The target is an SRPBCC domain-containing protein from Bacteroidota.

Target sequence: MKKSDPPISVSIITQAPKAFIWKALTDLDTMKAWYFSNIDQFKAEVGSKSSFLVENEGRQFTHTWEVIEVTQEASITYTWNYPEYPGFAEVSFNITVIDEHTNKVTVSLVVLEDYPQDIPEFKRESCIGGWEYFMGRLNSFLNAQTT

Starting minibinder sequence: MTEREIRREAARRFRRRARERGLDPSRDPLSGHFLFVFQGVFVDARGKSLEELADALLAEYLRLRERQ

The predicted pose of the binder on its target:
């Protein structure tokens, strides 16, 4: 993943209300149900920091987040990096009203500093596939609660 | 066991199951997907044994391969 690559963007369409979508994106216990089960702490407040380890295929990935933008029930952005590697990104979730019964949720990842080019987890295709997977889980979570 | 030790042992058992099927997850280009995809297994892991977790990891791996 490189600064020169276009942003990664993945969207889902849901009939869940904005308030419920916002809870799923920002409430720690709810995030642990669809996203990562081992998030140490999270608050939808600028300057809030998170740090949690995920190991994969003998490599260590300490997810390091800092919330940098919050607009209630509309958007949240946090930084995303791993102290074990170079690379730095911003991840944003945005809620867009489509109509009175339908909302669109979009995750966008923008690379601000290049990641290592020889690590499988940092391949653009793997990152896209990973976000597609997580957004699919978010959609299933939102639908389970609305039915 | 700690959650970290459980995840490591489940992953080891997953790799053994894959090798028994003639697959090598560590050399598969799809291994980069595991970072996020396996989180769903561990989110859903409450009350599962190491064998059940390893089977679930294998199932996700086979699903990824099927979509190729």
């Amino acid at each position: 993943m490189k600064k020169s690559d276009p942003p990664i963007s993945v969207s889902i369409i849901t009939q869940a209300p904005k308030a419920f979508i916002w809870k799923a994106l920002t409430d720690l216990d709810t995030m642990k149900a669809w996203y990562f089960s081992n998030i140490d702490q999270f608050k939808a407040e600028v300057g809030s920091k998170s740090s949690f380890l995920v190991e994969n295929e003998g490599r260590q990935f300490t997810h390091t987040w800092e919330v940098i933008e919050v607009t209630q029930e509309a958007s949240i952005t946090y930084t995303w990096n791993y102290p074990e590697y170079p690379g730095f990104a911003e991840v944003s979730f945005n809620i867009t009203v489509i109509d009175e019964h339908t909302n669109k949720v979009t995750v966008s990842l923008v690379v601000l500093e290049d990641y290592p080019q020889d690590i499988p987890e940092f391949k653009r295709e793997s990152c896209i596939g990973g976000w597609e997977y997580f957004m699919g889980r978010l959609n299933s979570f939102l639908n389970a609660q609305t039915t | 066991m700690t959650e970290r030790e459980i995840r490591r042992e489940a992953a080891r058992r997953f790799r053994r199951r894959a090798r028994e099927r003639g697959l090598d997850p560590s050399r598969d280009p799809l291994s980069g997907h595991f970072l996020f995809v396996f989180q769903g297994v561990f989110v859903d892991a409450r009350g599962k044994s190491l064998e059940e977790l390893a089977d679930a990891l294998l199932a996700e791996y086979l699903r990824l391969r099927e979509r190729q």

All structures and binding outcomes here come from computational prediction, and none has been measured.

How does a variant with glutamate in place of the binder's Leu35 and tyrosine in place of its Phe36 fare against the starting design?

Result: It is predicted to fare worse, so the start remains the running best. Leu35, in the binder's second helix, lies against target Val54, Asn56, Phe61 and Glu121; glutamate keeps only Val54, adding a hydrogen bond to His63. Tyr36 shifts away from target Phe36, Trp80 and Trp131. Both replacements add polarity, which probably suits this largely hydrophobic surface poorly.

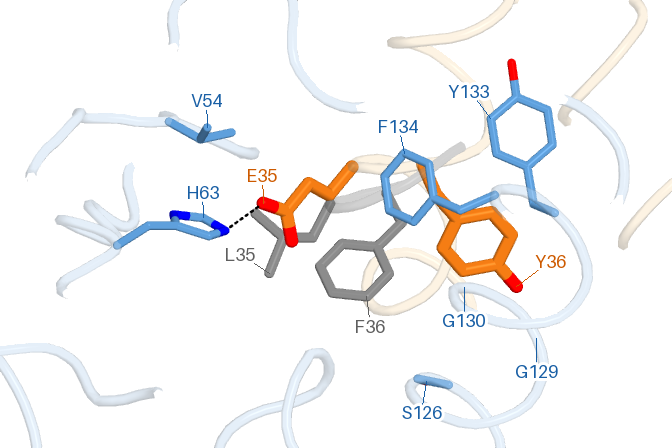
Glu35 and Tyr36 near target Val54, His63, Tyr133 and Phe134, with old side chains gray, new ones orange and target residues blue. The close-ups each come from a single predicted structure, whose polar contacts are dashed; only those that persist from model to model count as bonds in the text.

Is a variant with tyrosine in place of Leu35 and alanine in place of Asp44 predicted to be a stronger or weaker binder than the running best?

Result: Much weaker, by prediction, with no reliable binding arrangement. Tyrosine may be too bulky for the space leucine fills, and alanine cannot make Asp44's salt bridge to target Arg137. Either could be responsible.

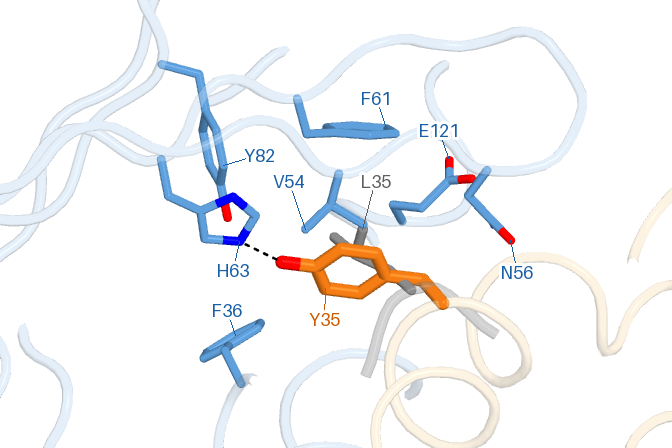
Tyrosine in place of Leu35, near target Val54, Asn56, Phe61 and Glu121.

Would one expect glutamate in place of both Phe38 and Arg63 to weaken binding?

Result: Yes, far weaker binding is expected, and the binder cannot be placed with confidence. Neither original residue holds a steady target contact, so lost contacts do not explain this. Glu38 might be repelled by the target's nearby Glu55 and Glu57.

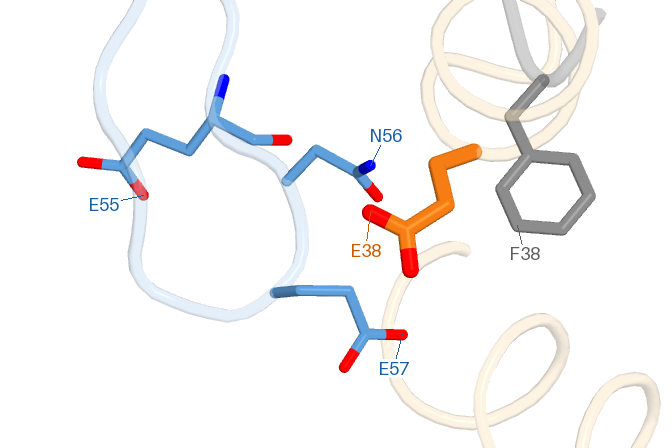
Glutamate in place of Phe38, near target Glu55, Asn56 and Glu57.

Is there any binding benefit from methionine in place of Phe34 and leucine in place of Phe38?

Result: None; the pair is a predicted liability. Leu38 gains contact with target Asn56, but Met34 only grazes that residue and gives up the aromatic ring's contact with Glu57. The binder's Ser26 also loses its hydrogen bond to Glu57. The new packing apparently does not compensate.

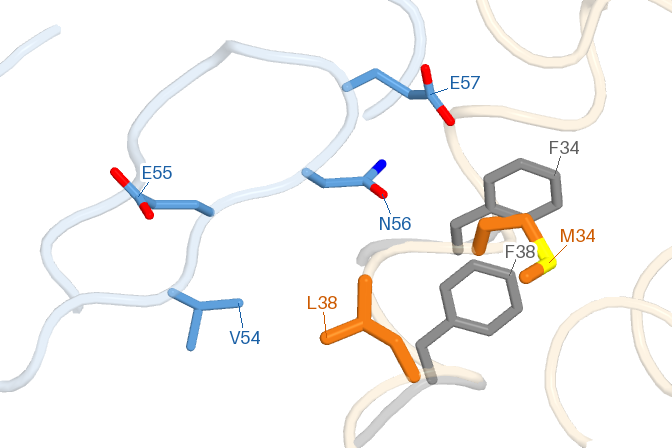
Met34 and Leu38 beside target Val54, Glu55, Asn56 and Glu57.

How does a variant with serine in place of Gly40 and tryptophan in place of Arg63 compare with the running best?

Result: It fares far worse in the prediction, which leaves its position uncertain. Gly40 skims target Tyr133 and Arg137, where even a small side chain might crowd the helix. Arg63, in the third helix, has no stable target contact, though a bulky tryptophan could affect the binder's own fold.

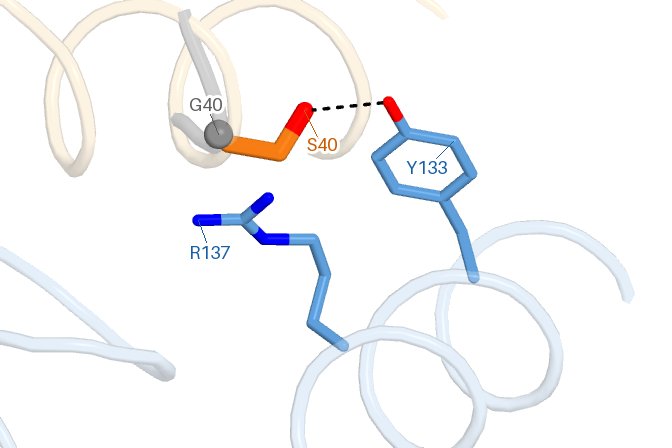
Serine in place of Gly40, near target Tyr133 and Arg137.

Is methionine in place of Phe36, with arginine in place of Gln39, expected to make a stronger or weaker binder?

Result: A much weaker one is predicted, without a dependable docking. The binder's Phe36 nestles among target Phe36, Trp80, Trp131 and Phe134, while Gln39 meets target Phe36, Val54 and Phe134. Removing a flat ring and introducing a long, charged side chain could each disrupt this nonpolar region.

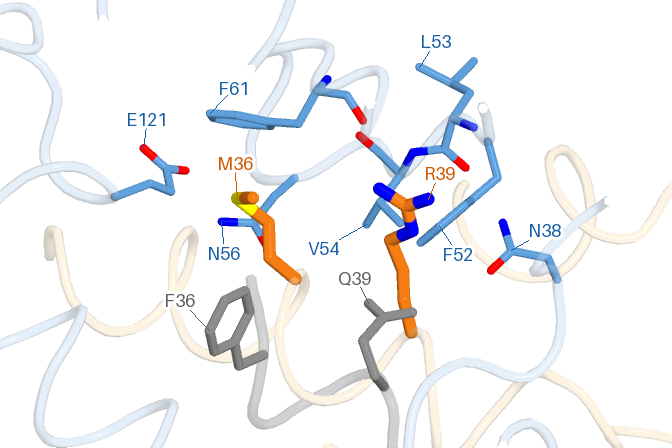
Met36 and Arg39 laid onto the earlier design's pose, near target Phe52, Val54, Asn56 and Phe61.

Would one expect poorer binding with glutamate in place of Arg4 and glycine in place of Gln39?

Result: Yes, far poorer binding is predicted, and no convincing complex emerges. Arg4, in the first helix, forms a salt bridge with target Glu55, which glutamate would repel. Glycine removes Gln39's packing against the target and may also loosen the second helix.

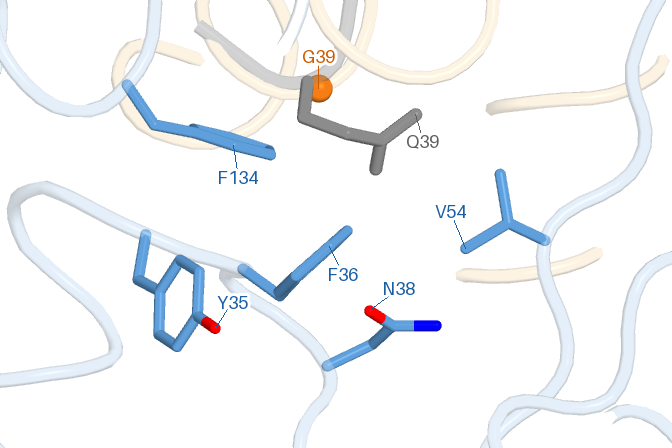
Glycine in place of Gln39, near target Phe36, Val54 and Phe134.

Does binding benefit from methionine in place of His33 and glutamine in place of Phe38?

Result: Yes, the predicted benefit is large, and this variant becomes the running best. Met33 rests on target Gly129, whereas histidine lay against Ser126. Gln38 hydrogen-bonds to target Asn56 from a position that had no steady contact. A flexible nonpolar chain plausibly suits the exposed glycine, and a neutral amide the polar asparagine, but their contributions cannot be separated. The gain comes despite lost salt bridges from the binder's Arg4 and Arg15 to target Glu55 and Glu57.

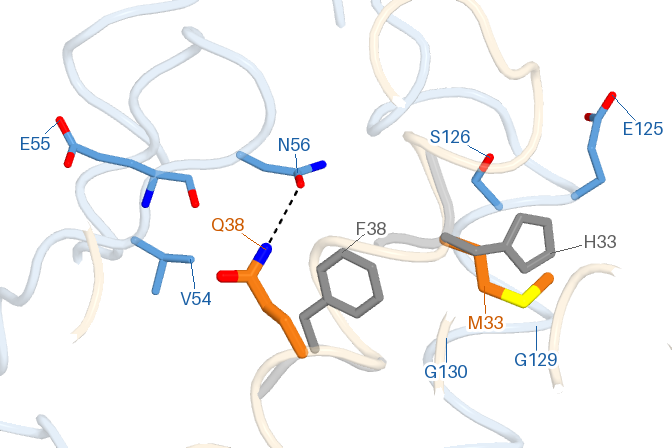
Met33 and Gln38 near target Glu55, Asn56, Ser126 and Gly129.

How does the design fare with asparagine in place of Glu3 and glycine in place of Arg7?

Result: Far worse than the new running best, as modelled. Glu3 and Arg7 reach from the first helix to the target loop at Ser37 and Asn38, Glu3 hydrogen-bonding to the serine and Arg7 to both. Neither shorter replacement keeps a steady contact, suggesting that this loop needs long polar partners.

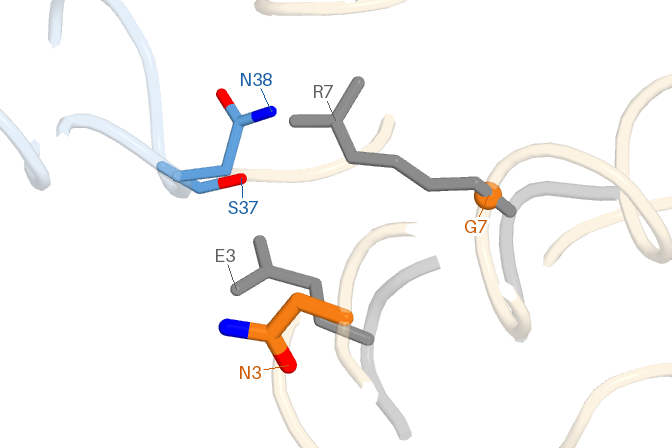
Asn3 and Gly7 opposite target Ser37 and Asn38.

Is a variant with tyrosine in place of Arg15 and threonine in place of Val37 predicted to be stronger or weaker than the running best?

Result: It is computed to be much weaker, with no trustworthy placement. Arg15 lies against target Glu57, and tyrosine removes its complementary charge. Val37 packs against target Tyr133 and makes a backbone hydrogen bond to it. Threonine has a similar shape, but its hydroxyl may be a poorer partner for the ring.

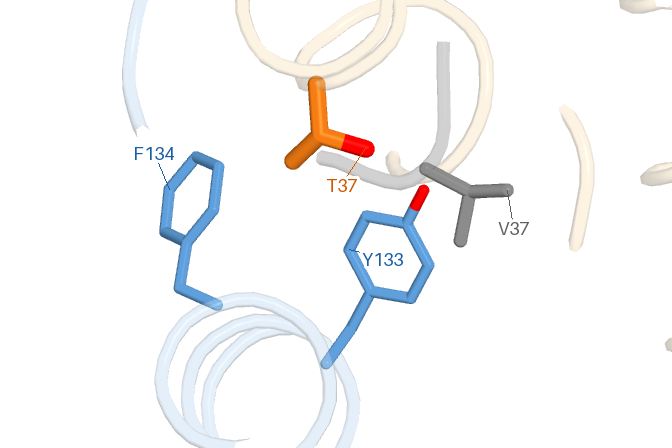
Threonine in place of Val37, laid onto the earlier design's pose near target Tyr133 and Phe134.

Would one expect a variant with arginine in place of Leu35 and alanine in place of Gly40 to bind less well?

Result: Yes, it is expected to bind far less well, and its docking is uncertain. Arginine brings length and charge to leucine's site by target Val54 and Phe61, while alanine adds bulk beside Tyr133 and Arg137. Both positions have now changed in several variants predicted to be weaker, although never alone.

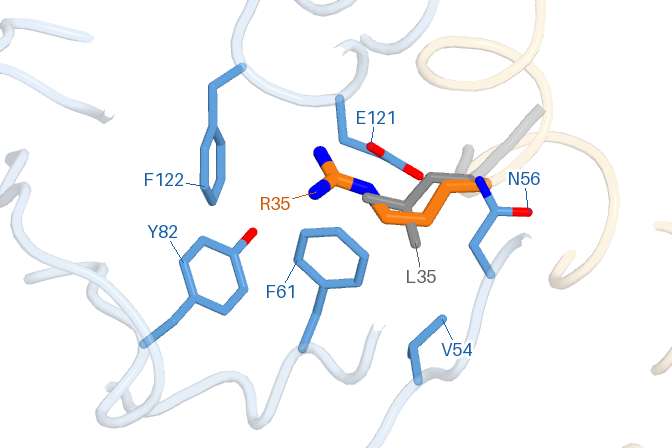
Arginine in place of Leu35, near target Val54, Phe61 and Glu121.

Is anything gained from glutamate in place of Arg7 and tryptophan in place of Phe34?

Result: No, they are a large predicted liability. Trp34 makes fuller contact with target Asn56 than phenylalanine does. Glu7, however, only brushes target Ser37, and the hydrogen bonds from binder positions 3 and 7 to that loop disappear. Their loss may outweigh the added packing.

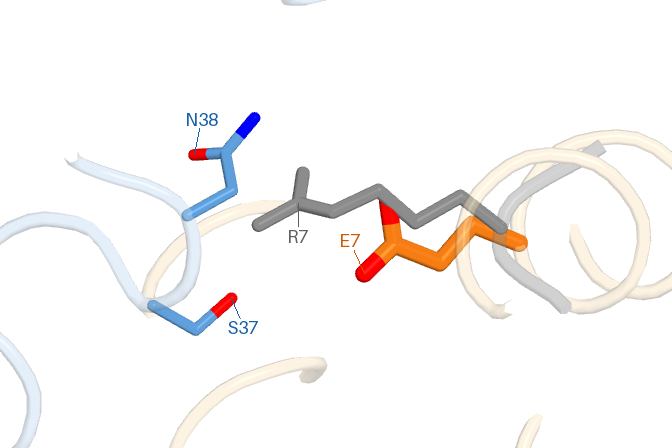
Glutamate in place of Arg7, near target Ser37 and Asn38.

How does glutamine in place of both Arg7 and Glu60 compare with the running best?

Result: It is predicted to fare far worse, with no well-defined complex. Glu60, in the third helix, has only marginal contact with target Tyr133, which makes Arg7 the likelier cause. Glutamine can donate hydrogen bonds, but may be too short to reach target Ser37 and Asn38.

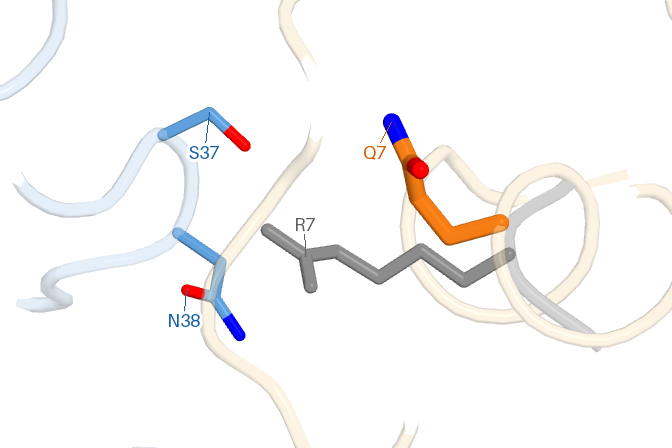
Glutamine in place of Arg7, laid onto the earlier design's pose near target Ser37 and Asn38.

Is the binder expected to be stronger or weaker with isoleucine in place of Val43 and asparagine in place of Ala45?

Result: Stronger, by prediction, and both replacements join the running best. Ile43 meets the same target residues as valine, namely Ala33, Trp34, Phe36 and Ser37, and its extra carbon may fill the space more snugly. Position 45 has no steady target contact before or after, though an indirect effect remains possible. In the binder's first helix, Arg4 regains its salt bridge to target Glu55, while Glu3 and Arg7 let go of target Asn38.

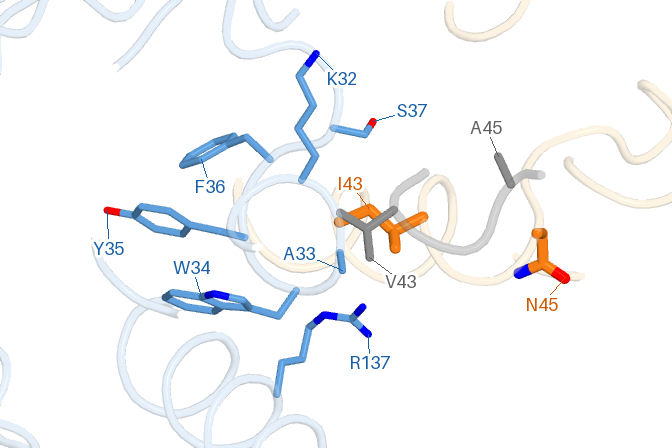
Ile43 and Asn45, shown with target Ala33, Trp34, Phe36 and Ser37.

Is weaker binding predicted with isoleucine in place of Pro25 and alanine in place of Ser31?

Result: Yes, much weaker binding is predicted. Pro25's light touch on target Glu57 disappears, as does Ser31's backbone hydrogen bond to Asn56, and the binder's Phe36 loses target Cys127 and Trp131. Alanine has the same backbone as serine, so a shift in the binder's loop and second helix seems likely.

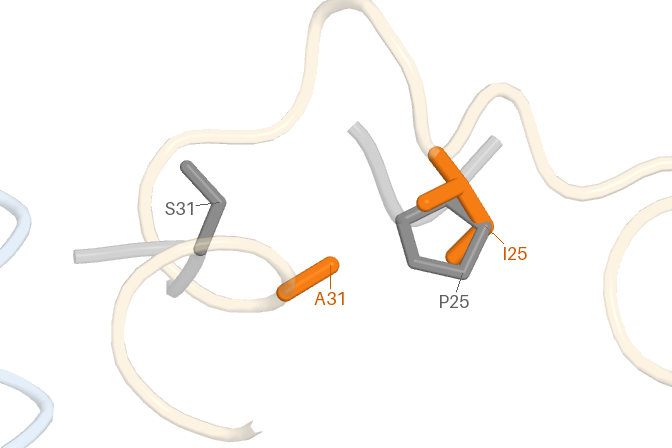
Ile25 and Ala31 with the old binder laid onto the new pose, and no target residue close enough to draw.

Is there any benefit from isoleucine in place of Pro25 when paired with tyrosine in place of Phe42?

Result: None; the predicted cost is large, and the binder finds no reliable seat. Phe42 has no steady target contact and Pro25 only grazes target Glu57, so contacts explain little. Ile25 appears in two variants modelled as much weaker, suggesting that proline's rigidity helps shape the loop.

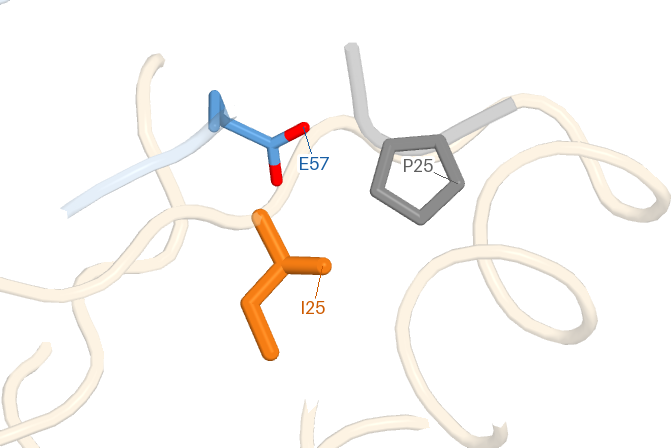
Isoleucine in place of Pro25, laid onto the earlier design's pose near target Glu57.

How does a variant with lysine in place of Ser31 and serine in place of Gln38 fare?

Result: Worse than the running best, as computed. Lys31 preserves the backbone hydrogen bond to target Asn56 and adds contact with Glu57 and Pro120. Ser38, probably too short, loses glutamine's hydrogen bonds to target Asn56 and the backbone of Glu55, which is the more apparent cost.

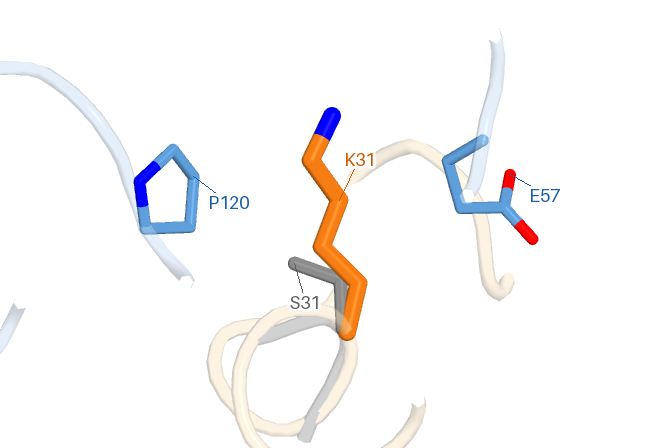
Lysine in place of Ser31, near target Glu57 and Pro120.

Is leucine in place of Phe34, with methionine in place of Ile43, predicted to give a stronger or weaker binder?

Result: A weaker one is predicted. Leu34, like phenylalanine, makes only glancing contact with the target. Met43 trades target Ala33 for Tyr35, and the binder's Gln39 loses target Val54. A long, flexible chain may fit this site less well than compact, branched isoleucine.

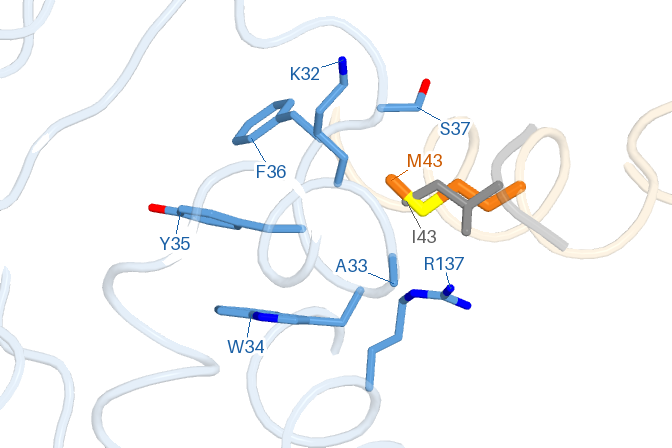
Methionine in place of Ile43, near target Ala33, Trp34, Tyr35 and Phe36.

Would one expect histidine in place of Leu23 and methionine in place of Phe34 to bind less well than the running best?

Result: No, comparable binding is expected, and the running best is retained. Loop position 23 has no steady target contact with either side chain, and Met34 skims target Asn56 just as phenylalanine does. Both positions appear peripheral in this design.

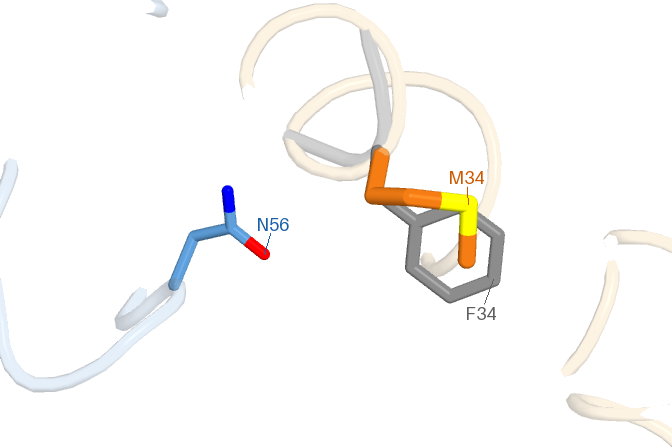
Methionine in place of Phe34, near target Asn56.

The best design overall carries Met33, Gln38, Ile43 and Asn45. It is predicted to bind far better than the start, with a confidently modelled interface.

Final sequence: MTEREIRREAARRFRRRARERGLDPSRDPLSGMFLFVQQGVFIDNRGKSLEELADALLAEYLRLRERQ

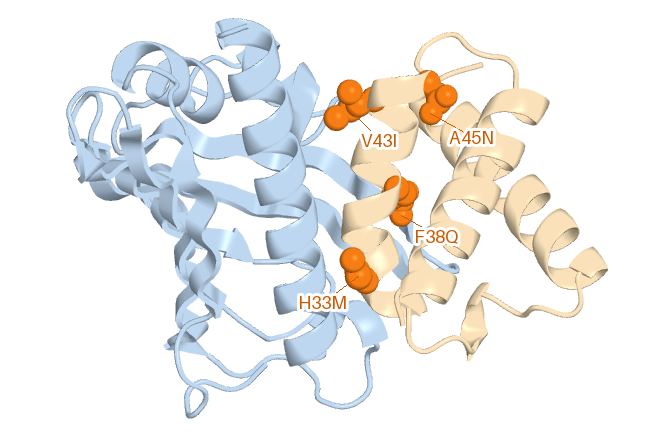
The final complex, with the target pale blue, the binder pale orange and side chains that differ from the start as orange spheres.

The predictions favor a binder whose second helix carries most of the interface on nonpolar side chains: Leu35 against target Val54 and Phe61, Phe36 against Trp131 and Phe134, Val37 on Tyr133, Met33 over Gly129, and branched Ile43 by Ala33 and Trp34. Neutral amides suit the positions between, with Gln38 bonding to target Glu55 and Asn56, and Gln39 packing against Val54 and Phe134. Around this core, the favored design bonds the backbone at position 31 to target Asn56, pairs Arg4 and Arg8 with Glu55, extends Arg7 to Ser37 and sets Asp44 against Arg137.

The predictions disfavor charged or bulky residues at binder position 35, replacing Phe36 or Gln39, shortening Arg7 or Gln38, adding a side chain at Gly40 and exchanging Pro25 for isoleucine. Because every variant combines two replacements, these single-position preferences remain inferences.